The target was a DUF4254 domain-containing protein from Nocardia.

Target sequence: MSRPERPHSAASGMLPTNDQVLEAMAGNVRDFHPVLVAACELAEWHGLRARATSTADHEIDCARAMLVRNIDRWVAGEVPRPHGGATMHSETLGMVVDRLARFSVDAYGVLAHGAPAGELHFAWKRLAELTIAYGDLAGAVAARDRRLPDLSAAGLDRGGR

Starting minibinder sequence: MEEEKLKKAQHRAVRIAVRVIIDGDYEKYAKELRELMDEIKEYDPDADLDVLKKIEKIMKEFK

Predicted structure:
Amino acid sequence: MSRPERPHSAASGMLPTNDQVLEAMAGNVRDFHPVLVAACELAEWHGLRARATSTADHEIDCARAMLVRNIDRWVAGEVPRPHGGATMHSETLGMVVDRLARFSVDAYGVLAHGAPAGELHFAWKRLAELTIAYGDLAGAVAARDRRLPDLSAAGLDRGGR
Amino acid sequence: MEEEKLKKAQHRAVRIAVRVIIDGDYEKYAKELRELMDEIKEYDPDADLDVLKKIEKIMKEFK
């Protein structure tokens, strides 16, 4: 029960860094932060879609949606409320992490398969840009300058079950 | 143990590549990557550095 004993602080709802998220998506979850655990699992599902010759697309989409929702519920419950003047981001944090996981899996895939230089360049550039964008978003959210849409309760799990 | 160290090195190389792609400061980050590869070879001279070398190649495309 040591986790409930953690003191309330401004850092208690801290988003993981972009470095931590990238590491988790590569299979190295050293901190069981809910966002990192979900990022790791999202990367596994994207890896399955990339490797599969048969389609389990519906199952994969449902699993990813659940993980996205888990991230967004954590954000809604743990991340500080934005300032009144904060700007609105276009996606939930879970949506951003899901796309980052896809880009990460794709980038490693093109690297492993020796893809042509143009394909390698594109995959790694978009991964790098989104990685920095996630870090900037996480920083702005922590500073209460950016608000995230909250879709965590919409339509699927109202009432706690 | 050596596998865990190689995984950490590969992740750090990815972080380095991300910074080069965004910042364009290749010389600063190339030194860090070379030092990382030297460290791995010190622990295991037979280590497979293919991934790290591919990441270095990516970094050069963004100089």

All structures and binding outcomes below were computed, and none was measured.

In silico, the first candidate, carrying K7R, H11R, R15S and V18L in binder helix 1, lowered affinity for the target. In the starting design, R15 formed a salt bridge with target D19 and V18 rested against target A128 and T131, while H11 only grazed target E23 and K7 had no stable partner. Serine could not have kept the salt bridge, but the candidate could not be placed reliably, and no single mutation could be blamed.

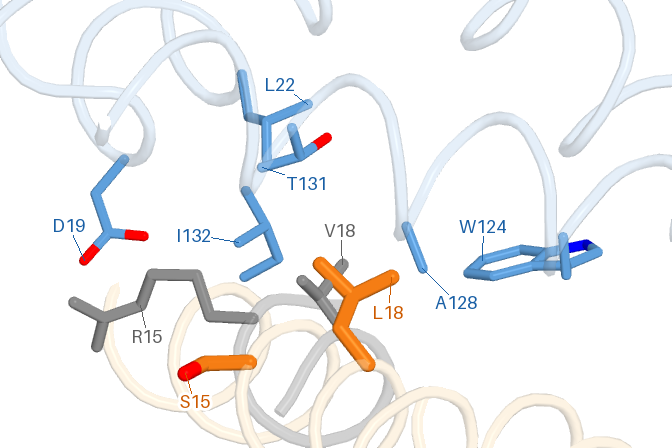
V18L and R15S near target D19, A128 and T131, with old side chains in gray, new ones in orange and target residues in blue. Here and below, any dashes link polar atoms that lie close in one sampled model; the text goes by what most predictions agree on, which may be fewer bonds.

The combination of I22L, K54P, E61D and F62Y was predicted to weaken binding. The binder shifted, and L22 in helix 1 kept target I132 but lost A128. In helix 3, P54 met target A117, giving up the lysine's packing and backbone hydrogen bond with target L111. D61 made no lasting contact, and Y62 only brushed target K125, where phenylalanine had engaged both H121 and K125. Proline may also have strained the helix.

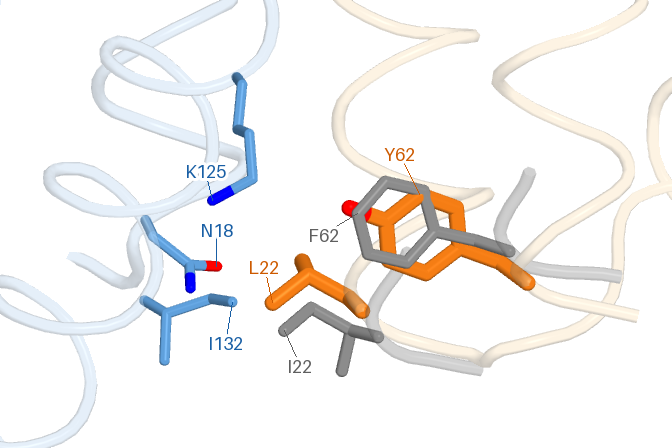
I22L and F62Y near target K125 and I132, with the old binder superimposed on the new pose.

Binding after I21L was tentatively predicted to be much reduced. Binder I21, in helix 1, had lain against target W124 and A128, whereas the leucine candidate had no dependable binding position. Because the two residues are equally large and similarly hydrophobic, the result suggested that this site depended on the shape of the side chain.

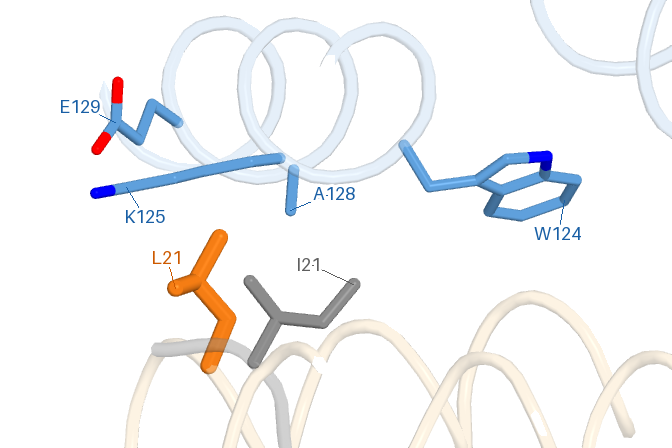
I21L near target W124 and A128, with the variant superimposed on the earlier design's pose.

Much weaker binding was computed for V14Y, V18S, I21M and E61Q together. Binder V14, in helix 1, had contacted target Y108 and W124, next to the nonpolar contacts of V18 and I21, while E61 lay at the fringe near target A117 and H121. No reliable complex emerged. Adding bulk at 14, polarity at 18 and flexibility at 21 plausibly disrupted the hydrophobic face.

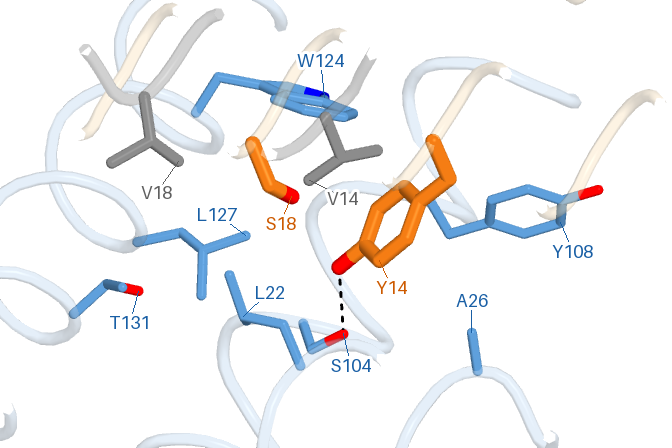
V14Y and V18S near target Y108, W124 and T131.

For V14I alone, predicted affinity declined from that of the parent sequence, which was still the starting design. Binder I14 touched target Y108 and W124 just as valine had, so the contacts did not explain the decline. There may have been little room for an extra carbon beside these aromatic rings.

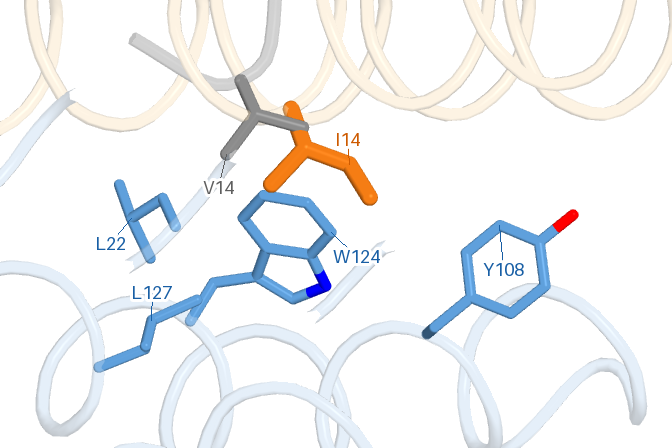
V14I near target Y108 and W124.

In silico, R15K, V18F, I58F and F62G together lowered affinity. Binder K15 retained the salt bridge to target D19, and F18 extended the valine's contacts to target L22, W124 and L127, although binder I21 lost target A128. In helix 3, F58 kept target L120 but lost W124, and glycine at 62 left no side chain to meet target H121 and K125. These losses may have outweighed the broader packing at 18.

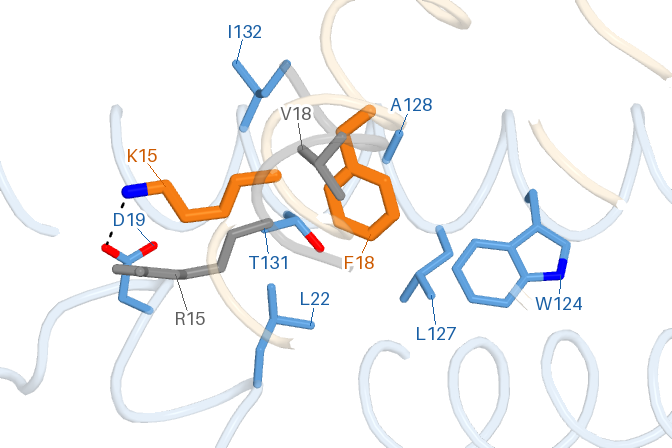
V18F and R15K near target D19, L22, W124 and A128.

K8M was predicted to have essentially no effect on binding. Binder K8, in helix 1, had placed its positive charge near target R30. Methionine removed that pairing and lay against the arginine instead, which suggested that the repulsion had cost little. The mutation was not retained.

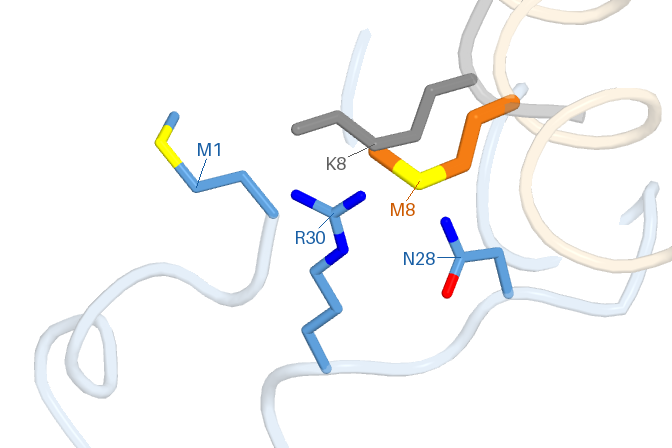
K8M near target N28 and R30.

Binding after H11F, I21V, I58L and F62W was provisionally modelled as reduced. The binder moved, with F11 reaching target A26 and binder Q10 gaining a hydrogen bond to target Y108, while binder V14 lost that tyrosine. V21 kept target A128 but lost W124, L58 kept target W124 but lost L120, and W62 exchanged target K125 for W124. The new contacts apparently did not compensate for the thinner packing at 14, 21 and 58.

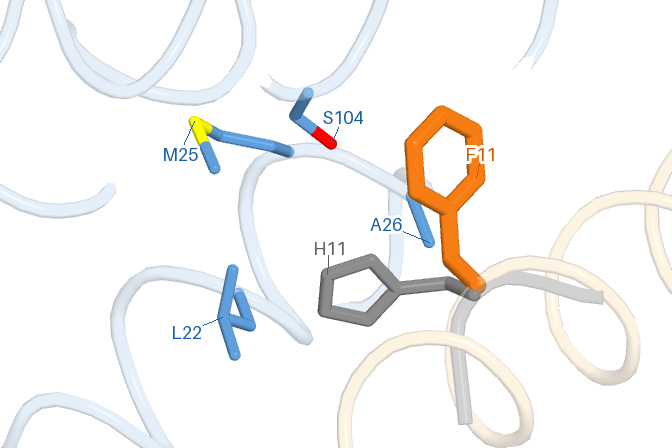
H11F near target L22 and A26, with the old binder superimposed on the new pose.

Weaker binding was computed for F62Y alone. Binder F62 had rested on target H121 and K125, but the tyrosine candidate yielded no trustworthy arrangement. The added hydroxyl may have been hard to accommodate, consistent with the marginal contact Y62 had made earlier.

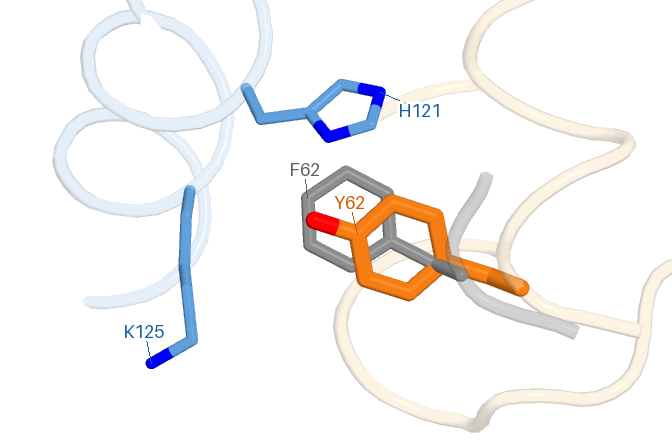
F62Y near target H121 and K125.

For K8R, predicted affinity improved over the parent sequence. Binder R8 still carried a positive charge near target R30, but now also packed against it. Arginines can stack their flat guanidinium groups despite their like charges, which may have helped. Methionine had also touched R30 without benefit, however, so contact alone did not explain the gain. This candidate became the parent sequence.

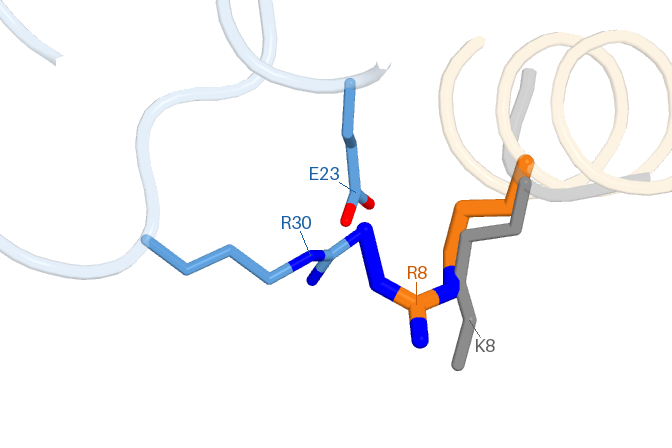
K8R near target E23 and R30.

In silico, adding K7I, R19K, K54R and I55V raised affinity substantially. In helix 1, R19 had only skimmed target I132, whereas K19 formed salt bridges with target D19 and E23 and lay against target L22. I7 lost the lysine's slight contact with target N28. In helix 3, R54 hydrogen-bonded to the backbone of target A115 in place of L111, and V55 settled against target L111 and W124, where isoleucine had only grazed L111.

The binder also repositioned. Its H11 moved from target L22 and E23 to Y108, V14 gained target A107 and L111, and R8 no longer sat close to target R30. Better charge pairing and fuller hydrophobic packing probably both contributed, although no mutation was isolated. All four were carried into the new parent sequence.

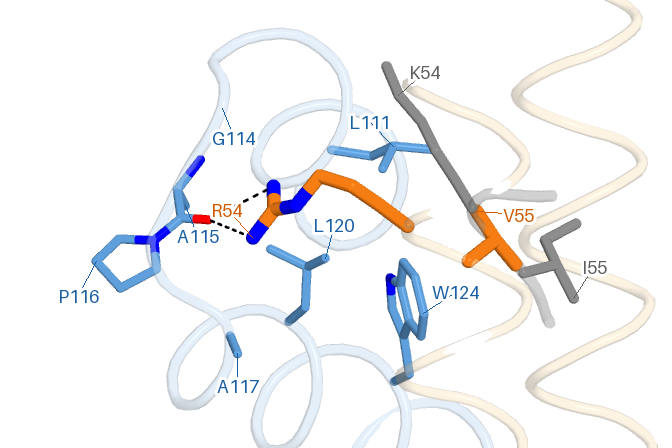
K54R and I55V near target L111, A115 and W124.

The combination of R15K, V18I, R54Y and F62N was predicted to weaken binding greatly. In the parent sequence, R15 paired with target E23 and lay across L22, A26 and Y108, but K15 engaged only target D19. I18 slid from target W124 and L127 toward T131 and I132, and N62 no longer held target H121 or W124. Y54 traded the backbone bond to target A115 for one to H121 and packed widely around it. The binder shifted, and H11 and V14 lost their recently gained contacts, suggesting that the favorable placement had been undone.

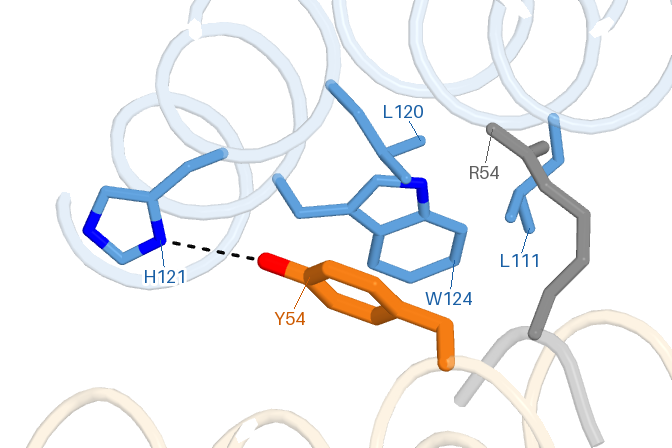
R54Y near target L111, L120, H121 and W124, with the old binder superimposed on the new pose.

Binding after V51N was tentatively predicted to be about unchanged. Binder position 51, in helix 3, contacted target L111 as either valine or asparagine. Its tolerance of a polar amide suggested a partly exposed site at the rim of the interface. The parent sequence kept valine.

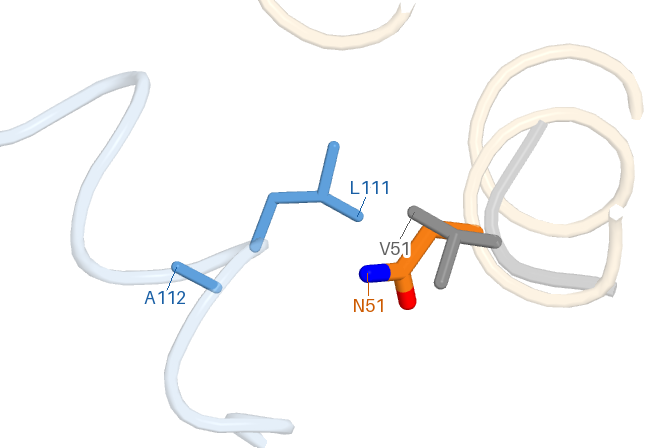
V51N near target L111 and A112.

Much weaker binding was computed for V18I alone. Binder V18 had fitted against target W124, L127 and A128, whereas isoleucine lost W124 and gained T131. The binder shifted so that V14 lost target A107 and L111, R15 switched from target E23 to D19, and R54 returned to the backbone of target L111. One extra carbon thus appeared sufficient to push the binder back toward its earlier placement.

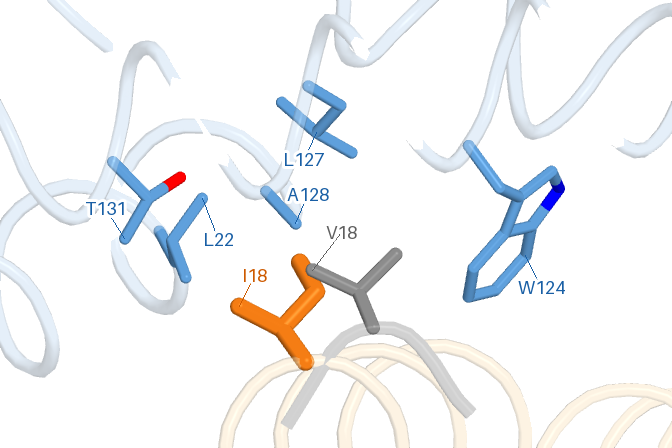
V18I near target W124, L127, A128 and T131.

For K19L, predicted affinity fell below that of the parent sequence. Leucine preserved the contact with target L22 but could not form the salt bridges to target D19 and E23. Nearby, binder R15 lost target E23, A26 and Y108, although binder I21 gained target W124. The lysine's charge therefore seemed useful beside this acidic patch, and it may also have helped hold R15 in place.

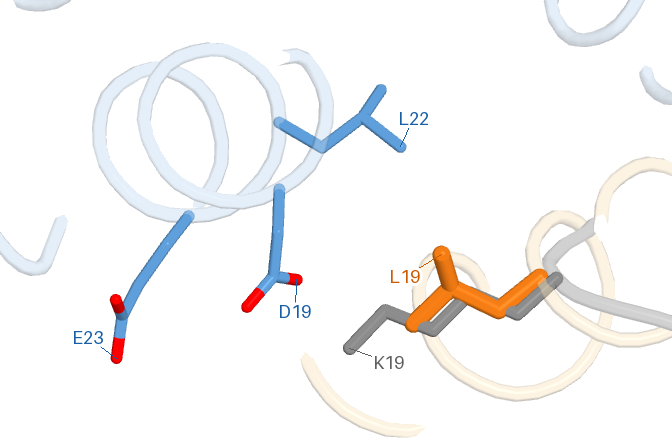
K19L near target D19, L22 and E23.

In silico, H11W, V14M, R15F and V18Y together lowered affinity sharply. Binder W11 added target A26 and S104 to its contact with Y108, and binder Q10 hydrogen-bonded to that tyrosine. However, M14 lost target L111, F15 gave up the salt bridge to target E23, and Y18 left target W124, L127 and A128 for L22. Binder K19 also lost target L22 and E23. The larger side chains probably crowded helix 1 while weakening its charge pairing.

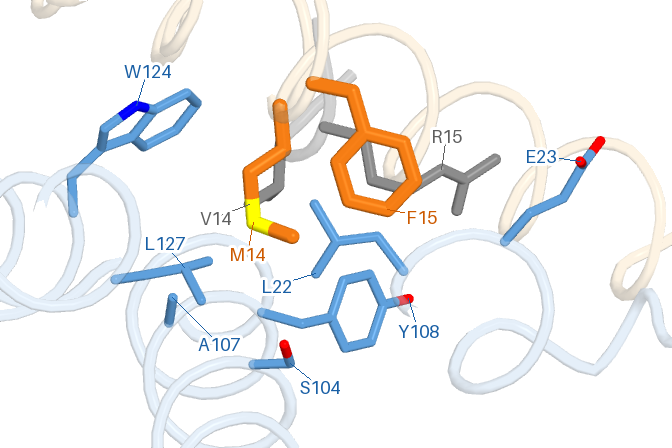
V14M and R15F near target L22, E23, Y108 and W124.

The best design overall carried K7I, K8R, R19K, K54R and I55V. It was predicted to bind far better than the starting design, and its interface was modelled with confidence.

Final sequence: MEEEKLIRAQHRAVRIAVKVIIDGDYEKYAKELRELMDEIKEYDPDADLDVLKRVEKIMKEFK

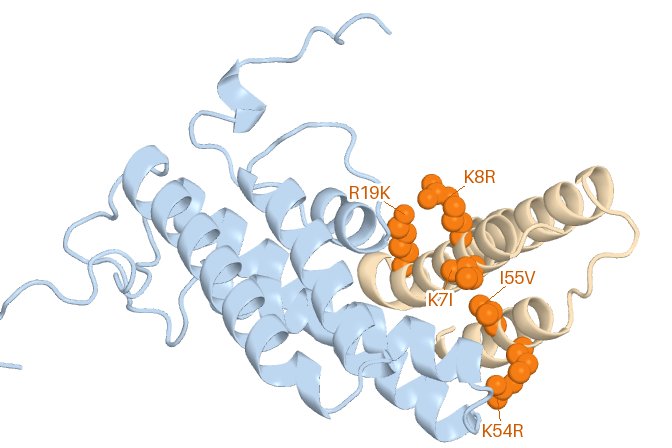
The final complex, with the target in pale blue, the binder in pale orange and side chains that differ from the start as orange spheres.

The predictions favored a closely fitted hydrophobic face, formed by binder helices 1 and 3, around target W124. Valine suited binder position 14, against target A107, Y108, L111 and W124, and position 18, against target W124, L127 and A128. Binder I21 and I22 covered target A128 and its neighbors, while V55, I58 and F62 spanned the surface from target L111 to H121 and W124. Of these, positions 14, 18, 21 and 62 were tested singly, and each disfavored even a conservative change.

Beside this face, the predictions favored positive side chains, with binder R15 and K19 meeting the target's acidic D19 and E23. Binder R54 supplied a hydrogen bond to the target loop at A115, though its benefit was not isolated. Arginine was preferred to lysine at binder position 8 in the earlier placement, and position 51 tolerated a polar residue. The changes to avoid, by these predictions, were added bulk at 14 or 18, leucine at 21, tyrosine at 62 and loss of the charge at 19.